# A nanobody on the helix and loops of a BON domain protein

The surface covered by this nanobody, on a BON domain protein from Posidoniimonas, consisted of a short helix with exposed aromatic side chains and the neighbouring histidine-bearing loop. None of these binders was made or assayed, so every structure and binding effect is a prediction.

Target sequence: MNGVANSVVPRPTPQTLVRLARTRIEHNDHFAGHLESVEVTYCEGSVVLSGRVPSFYLKSVLQTAVGPLPAGCRVENRVDVVCCGGLSSPSPSRD

Starting nanobody: QVQLVESGGGLVQAGGSLRLSCAASGATFSNFDMTWFRQAPGKEREFVAAVRKNRGSTTYLPSVKGRFTISRDNAKNTVYLQMSSLKPEDTAVYYCGGFWSGGPDWGGSREYWGQGTQVTVSS

A model of the two together, with the target as the first chain:
């Protein structure tokens, strides 16, 4: 079977998706030297980010650094924020 | 004591522009990564933009990239968010944030927030 007439892009494997996400994190200056703080895995069709960061800012930067993945693969950000003081405006999620 | 005070919010029509300011006091401003977050009613606080402390590299929420520009003026201890091509879905309280890493391993890191400024985009 000759595929020259119809180009087919192979669907990325979970391992490829994880490697891509990890590479994007590694190229972000915030996380260079902190790669042990964040883990990238694959679960039920999504790339999952987990670990601990010291701020909501860094949790958000992590999500943005991974960005959209090929084949519409979703990114699930399960990173915990191990917070420090920030006293001008508390988290809005309190009861 | 570090304080962040936002200003520049208001009511604007869709397609319009608005410039937010955040003045910082009580610390050396140039040592902070500065951010904008926003929160619409009934939604979680959402990252909008950040500018790094050193060379000023920037990061944006994908839905605002190309429309919003974050910048900083260290001499004035102020960070700005220039918003253009505003849409009703940009309606939110906008919060200025500041992050200080504390040390090379994130030890002693601090995150500070302002009180917010309301932005309302009418259709």
């Amino acid at each position: 079977m000759n595929g020259v007439a119809n180009s087919v892009v192979p669907r990325p494997t979970p391992q490829t998706l994880v490697r891509l996400a990890r590479t994007r994190i590694e190229h972000n200056d915030h996380f260079a030297g902190h790669l042990e703080s964040v883990e990238v895995t694959y679960c039920e069709g999504s790339v999952v980010l987990s670990g601990r960061v010291p701020s909501f800012y860094l949790k958000s930067v992590l999500q943005t650094a991974v960005g959209p993945l090929p084949a519409g693969c979703r990114v699930e950000n399960r990173v915990d924020v191990v917070c420090c003081g920030g006293l001008s405006s508390p988290s809005p999620s309190r009861d | 004591q570090v304080q962040l005070v936002e200003s520049g919010g208001g009511l604007v029509q869709a397609g319009g522009s608005l410039r937010l300011s955040c003045a910082a006091s009580g610390a050396t401003f140039s040592n902070f990564d500065m951010t904008w977050f926003r929160q619409a009613p009934g939604k979680e606080r959402e990252f909008v933009a950040a500018v790094r402390k050193n060379r000023g590299s920037t990061t944006y929420l994908p839905s605002v990239k190309g429309r919003f520009t974050i910048s900083r003026d260290n001499a004035k201890n102020t960070v700005y968010l220039q918003m253009s091509s505003l849409k009703p879905e940009d309606t939110a309280v906008y919060y200025c944030g500041g992050f200080w890493s504390g040390g090379p391993d994130w030890g002693g890191s601090r995150e500070y927030w302002g009180q917010g400024t309301q932005v309302t985009v009418s259709s």

Numbering is sequential along each chain and follows no antibody scheme. At the start, target Phe56 and Tyr57 on the helix lay against the nanobody's framework, and all three CDRs converged on Tyr57. CDR3 also reached target Pro54 and His34, while CDR2 met target His30 and Thr64. Each step made one or more swaps in the template, the best nanobody so far, and was compared with it.

## CDR3 and the start of the helix

Step 1 combined p.Pro104Thr, p.Asp105Arg and p.Tyr112His in CDR3 and was predicted to bind worse. The backbone hydrogen bond from position 104 to target His34 disappeared, and Arg105 only grazed that histidine, as the aspartate had. His112 lost the tyrosine's packing on target Gly86, and binder Glu111 came off target Phe56. No single swap could be blamed.

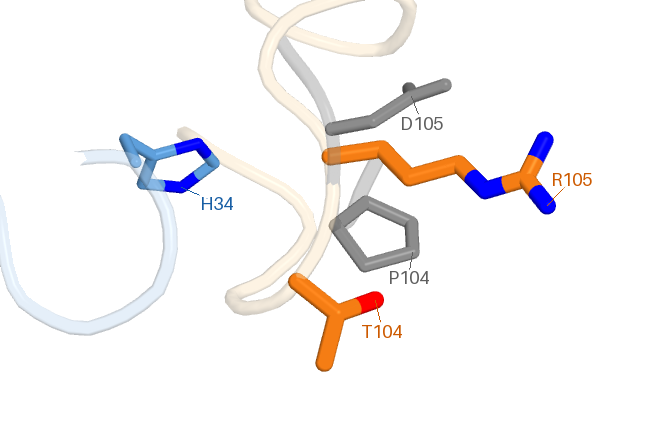
The p.Pro104Thr and p.Asp105Arg swaps near target His34, with old side chains gray, new ones orange and target residues blue. Dashes in these pictures mark polar contacts in a single prediction; the text follows the consensus of the predictions, so the two can differ.

Step 2, p.Phe99Leu alone, was predicted to be severely damaging. This CDR3 ring had lain against target Pro54, Ser55, Tyr57 and Leu58, and with leucine no reliable complex emerged. Leucine is also hydrophobic, so the site probably needed the breadth and flatness of a ring.

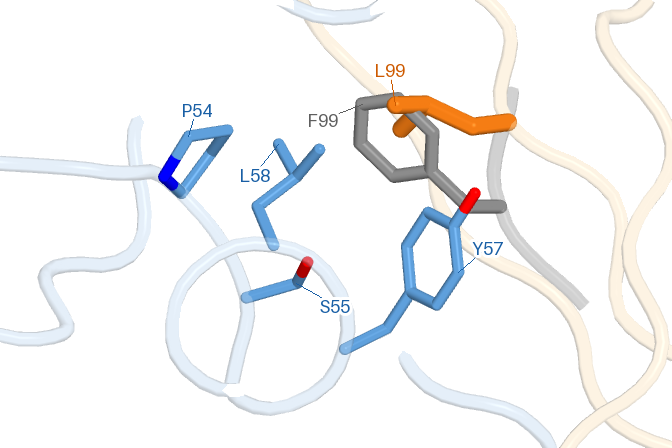
The p.Phe99Leu swap with target Pro54, Ser55, Tyr57 and Leu58.

Step 3 brought p.Ala50Lys in CDR2 together with p.Pro104His and p.Tyr112Trp in CDR3, and the calculation strongly disfavored it. The old residues had touched target Tyr57, His34 and Gly86, respectively, but the variant could not be placed with confidence. A long, charged lysine where a methyl group had met Tyr57 was one plausible cause.

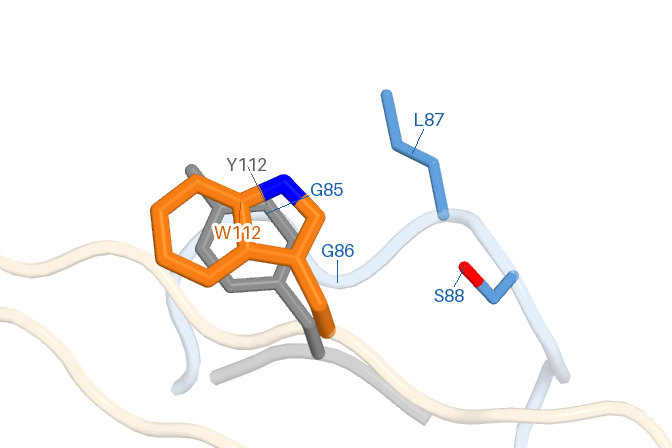
The p.Tyr112Trp swap, overlaid on the template's pose, with target Gly85, Gly86, Leu87 and Ser88.

With p.Asp105Phe, p.Ser109Glu and p.Glu111Asp in CDR3, step 4 was predicted to bind far more weakly, and its pose was uncertain. Position 105 had contributed little contact, but Ser109 had rested on target Pro54, and Glu111 had hydrogen-bonded to the backbone of target Phe56 and Tyr57. Carboxylates suit the free amides at the start of a helix. The shorter aspartate may have fallen short, or the new charge beside Pro54 may have been unwelcome.

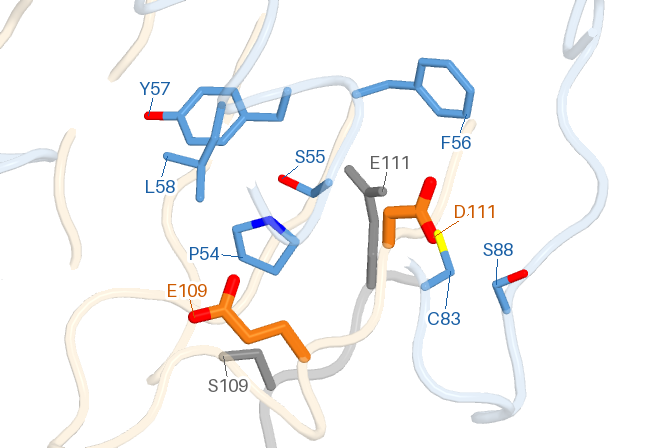
The p.Glu111Asp and p.Ser109Glu swaps with target Pro54 through Leu58, Cys83 and Ser88.

Step 5 tried p.Phe99Tyr, p.Asp105Val and p.Tyr112Gln, again in CDR3, and was predicted to bind much worse. It added a hydroxyl to the ring beside target Leu58, removed a peripheral charge and took away the ring on target Gly86. Without a dependable model of the complex, these effects could not be separated.

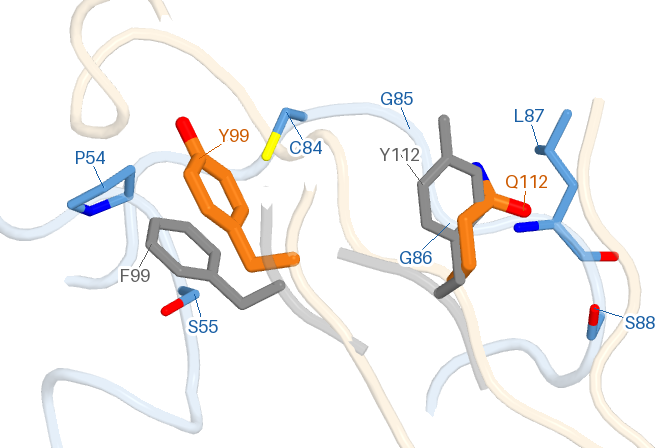
The p.Phe99Tyr and p.Tyr112Gln swaps, overlaid on the template's pose, with target Pro54, Ser55 and Cys84 through Ser88.

## Around target Tyr57 and His34

Step 6 made one CDR1 swap, p.Thr35Phe, which was predicted to be advantageous. Both residues packed on target Tyr57, but a phenyl ring presumably covered it better than a small, polar threonine. Binder Arg45 took over from binder Phe37 against target Phe56, and binder Glu111 gained a hydrogen bond to target Ser55. This variant became the template.

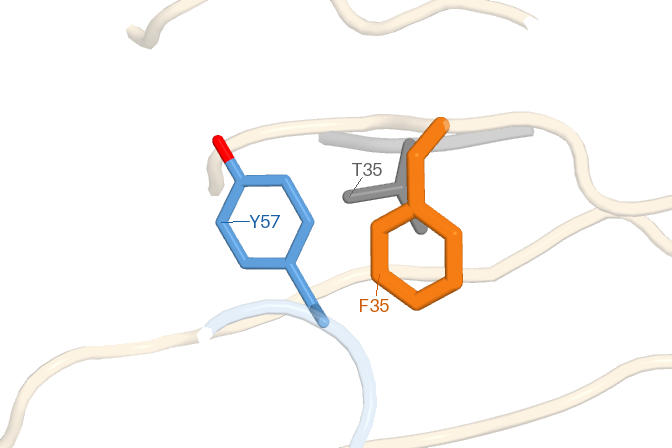
The p.Thr35Phe swap beside target Tyr57.

In step 7, p.Pro104Met in CDR3 was predicted to be tolerated, with no real change in binding. Methionine only brushed target His34, and the backbone hydrogen bond was lost, suggesting that this bond was dispensable. Elsewhere, binder Tyr112 gained target Ser88 while binder Arg45 left target Phe56. The template kept its proline.

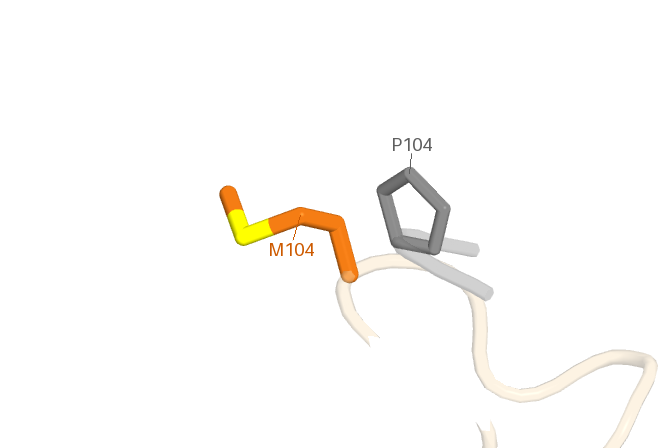
The p.Pro104Met swap, with no target residue close enough to be drawn.

Step 8 changed each CDR, with p.Phe35Leu, p.Arg52Thr and p.Phe99Tyr, and was disfavored by the calculation. Leu35 still met target Tyr57, and Tyr99 kept the phenylalanine's partners, so a tyrosine could fit there. Binder Arg52, however, had formed a salt bridge with target Asp29 and a hydrogen bond to target His30, and the short, neutral threonine made neither. The pose also shifted, complicating any attribution.

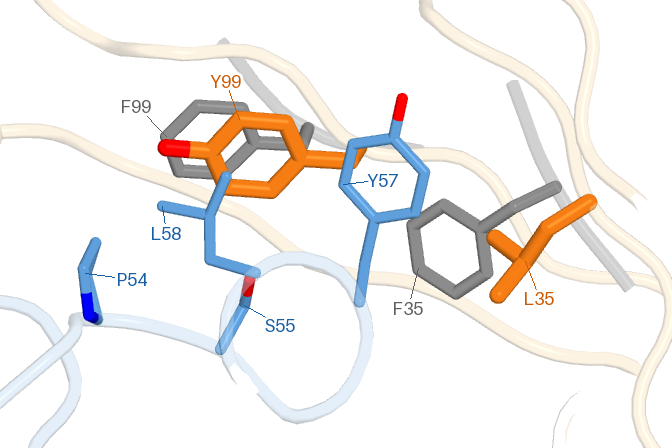
The p.Phe99Tyr and p.Phe35Leu swaps with target Pro54, Ser55, Tyr57 and Leu58.

## CDR2 and the face between loop and helix

Step 9 introduced p.Asn31Leu in CDR1, p.Thr59Tyr in CDR2 and p.Ser109Val in CDR3, and was predicted to bind more tightly. Thr59 had hardly reached target Thr64, whereas tyrosine packed on both Val61 and Thr64 and hydrogen-bonded to target Asn28, bridging helix and loop. Val109 offered target Pro54 a more hydrophobic partner than serine had. Position 31 made no lasting contact either way, and binder Phe99 traded target Pro54 for His30. All three swaps entered the template, their individual shares unresolved.

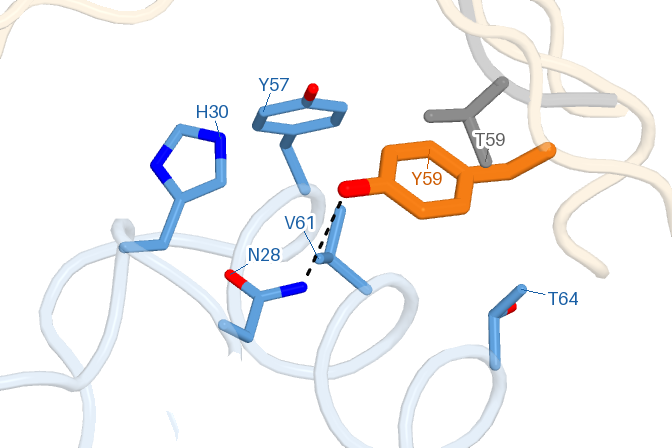
The p.Thr59Tyr swap with target Asn28, His30, Tyr57, Val61 and Thr64.

Step 10, comprising p.Phe35Tyr in CDR1 and p.Arg52Val and p.Tyr59His in CDR2, was predicted to be damaging. Tyr35 stayed on target Tyr57, but Val52 gave up the arginine's links to target Asp29 and His30. The smaller His59 lost target Asn28 and Val61 and only skimmed Thr64. Losing both of these CDR2 connections to the loop seemed the likeliest explanation.

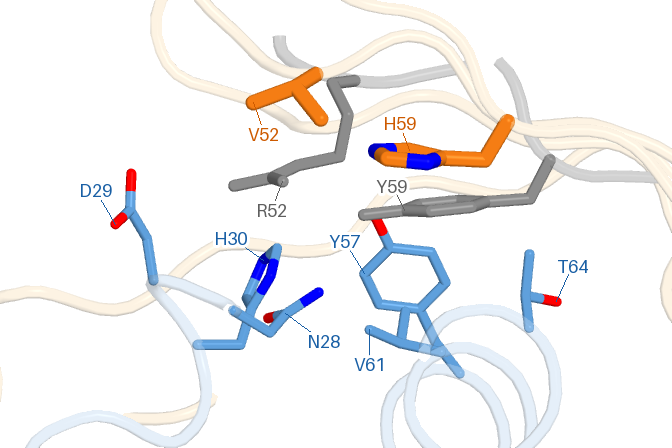
The p.Tyr59His and p.Arg52Val swaps with target Asn28, Asp29, His30, Tyr57, Val61 and Thr64.

## The hollow beside target His34 and its surroundings

Step 11 joined p.Ala50Trp and p.Arg52Gln in CDR2 to p.Trp106Ile in CDR3, and the calculation disfavored it. Trp106 had nestled among target Phe31, His34, Ser37, Val53, Pro54 and Leu58, hydrogen-bonding to the His30 backbone. Isoleucine, smaller and without a side-chain donor, retained only Pro54. Gln52 lost the arginine's polar bonds too. Trp50 extended its packing from target Tyr57 to Val61 and Thr64, but binder Tyr59 lost Val61, and the new surface apparently did not compensate.

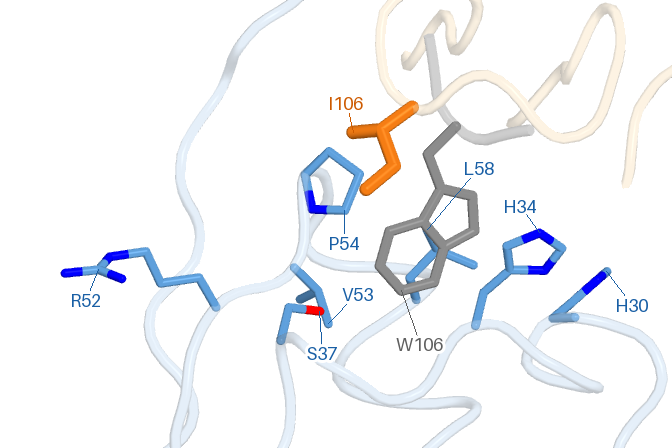
The p.Trp106Ile swap with target His30, His34, Ser37, Arg52, Val53, Pro54 and Leu58.

For step 12, p.Tyr59Thr in CDR2 with p.Trp106Phe and p.Glu111Ile in CDR3, the prediction was much weaker binding. No trustworthy pose was found. The swaps removed the tyrosine reaching target Asn28, the indole donor in the hollow and the carboxylate at target Ser55 through Tyr57. Any of these losses could have contributed.

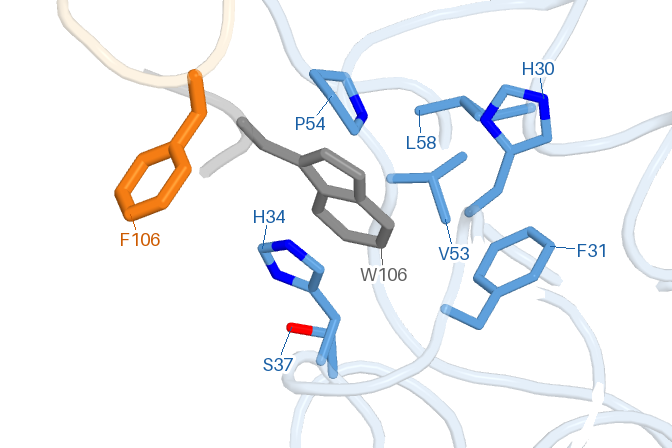
The p.Trp106Phe swap, overlaid on the template's pose, with target His30, Phe31, His34, Ser37, Val53, Pro54 and Leu58.

Step 13 tested p.Tyr59Trp alone in CDR2 and was predicted to bind worse. Tryptophan kept target Val61 and Thr64 and added His30 and Tyr57, but lost the hydrogen bond to Asn28. Binder Phe37 and Arg45 also left target Phe56. Tyrosine's shape and well-placed hydroxyl probably mattered more than extra bulk.

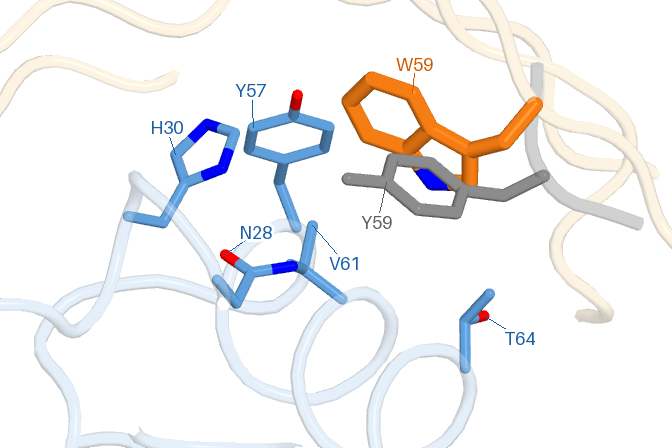
The p.Tyr59Trp swap with target Asn28, His30, Tyr57, Val61 and Thr64.

## The CDR3 turn and the flanks of the helix

Step 14 altered CDR3 with p.Trp100Tyr, p.Gly102Pro and p.Pro104Gly, and was favored by the calculation. Positions 100 and 102 had no steady hold on the target before or after, and Gly104 kept the backbone hydrogen bond to target His34. The contacts therefore did not explain the gain, although relocating a rigid proline and a flexible glycine may have suited the loop's bound shape. All three swaps were carried forward.

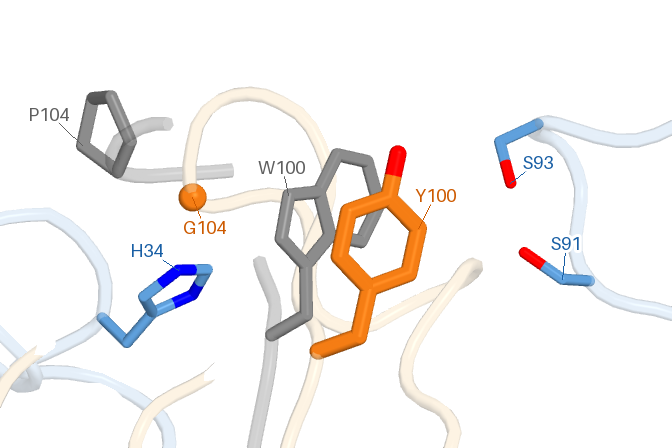
The p.Pro104Gly and p.Trp100Tyr swaps with target His34, Ser91 and Ser93.

Step 15, the CDR3 reversion p.Val109Ser, was predicted to bind more weakly. Serine still touched target Pro54, but the pose moved and binder Phe99 lost target His30. This isolated a benefit of valine, whose branched hydrocarbon probably suited the proline ring better than a hydroxyl did.

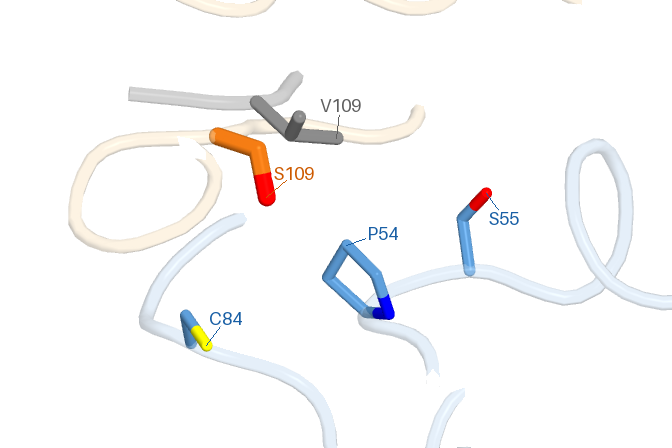
The p.Val109Ser swap with target Pro54, Ser55 and Cys84.

Step 16 applied p.Phe35Trp, p.Arg52Leu and p.Tyr100Leu, one in each CDR, and was predicted to be very damaging. Trp35 remained on target Tyr57, Leu52 lost the hydrogen bond to target His30, and position 100 still had no stable partner. The nanobody shifted, and its Glu111 stopped packing on target Phe56. Crowding by the indole and loss of the arginine may both have played a part.

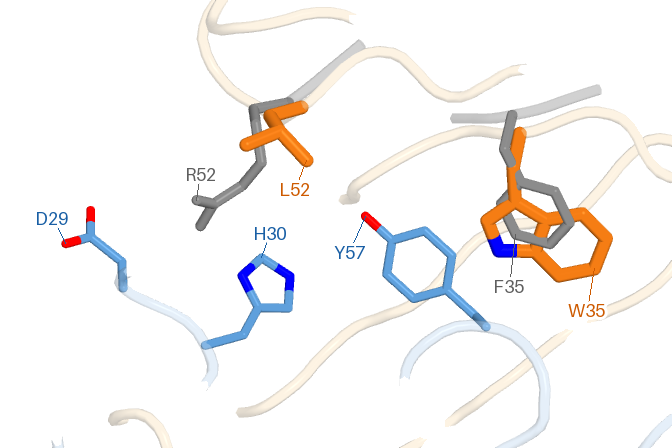
The p.Arg52Leu and p.Phe35Trp swaps with target Asp29, His30 and Tyr57.

## The whole interface

The best design was the template from step 14, predicted to bind far better than the start, with a confidently modelled interface. It carried p.Asn31Leu, p.Thr35Phe, p.Thr59Tyr, p.Trp100Tyr, p.Gly102Pro, p.Pro104Gly and p.Ser109Val.

Final nanobody: QVQLVESGGGLVQAGGSLRLSCAASGATFSLFDMFWFRQAPGKEREFVAAVRKNRGSTYYLPSVKGRFTISRDNAKNTVYLQMSSLKPEDTAVYYCGGFYSPGGDWGGVREYWGQGTQVTVSS

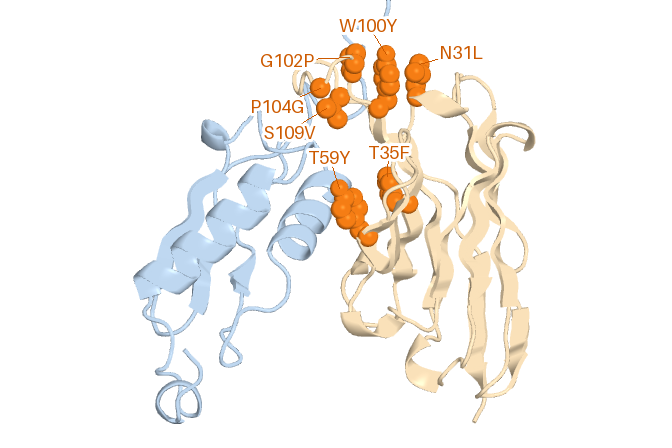
The final complex, with the target pale blue, the binder pale orange and side chains that differ from the start as orange spheres.

The predictions favored phenylalanine at binder positions 35 and 99 around target Tyr57, tyrosine at 59 spanning target Asn28, Val61 and Thr64, and a small hydrophobe, valine, at 109 against target Pro54. Single swaps supported each choice. Binder Asp33, never varied, hydrogen-bonded to target His30 and Tyr57, while framework Phe37, Arg45 and Phe47 covered target Phe56 and Ser60.

The calculations also favored keeping binder Trp106 in the hollow, Glu111 at the start of the helix and Arg52 against target His30. Every variant replacing one of them was predicted to bind worse, though always alongside other swaps. Position 104 was more forgiving. On this evidence, the changes to avoid were removing the ring at 99, returning to a small polar residue at 35 or 109, and trading a well-placed hydrogen bond at 59 for a larger side chain.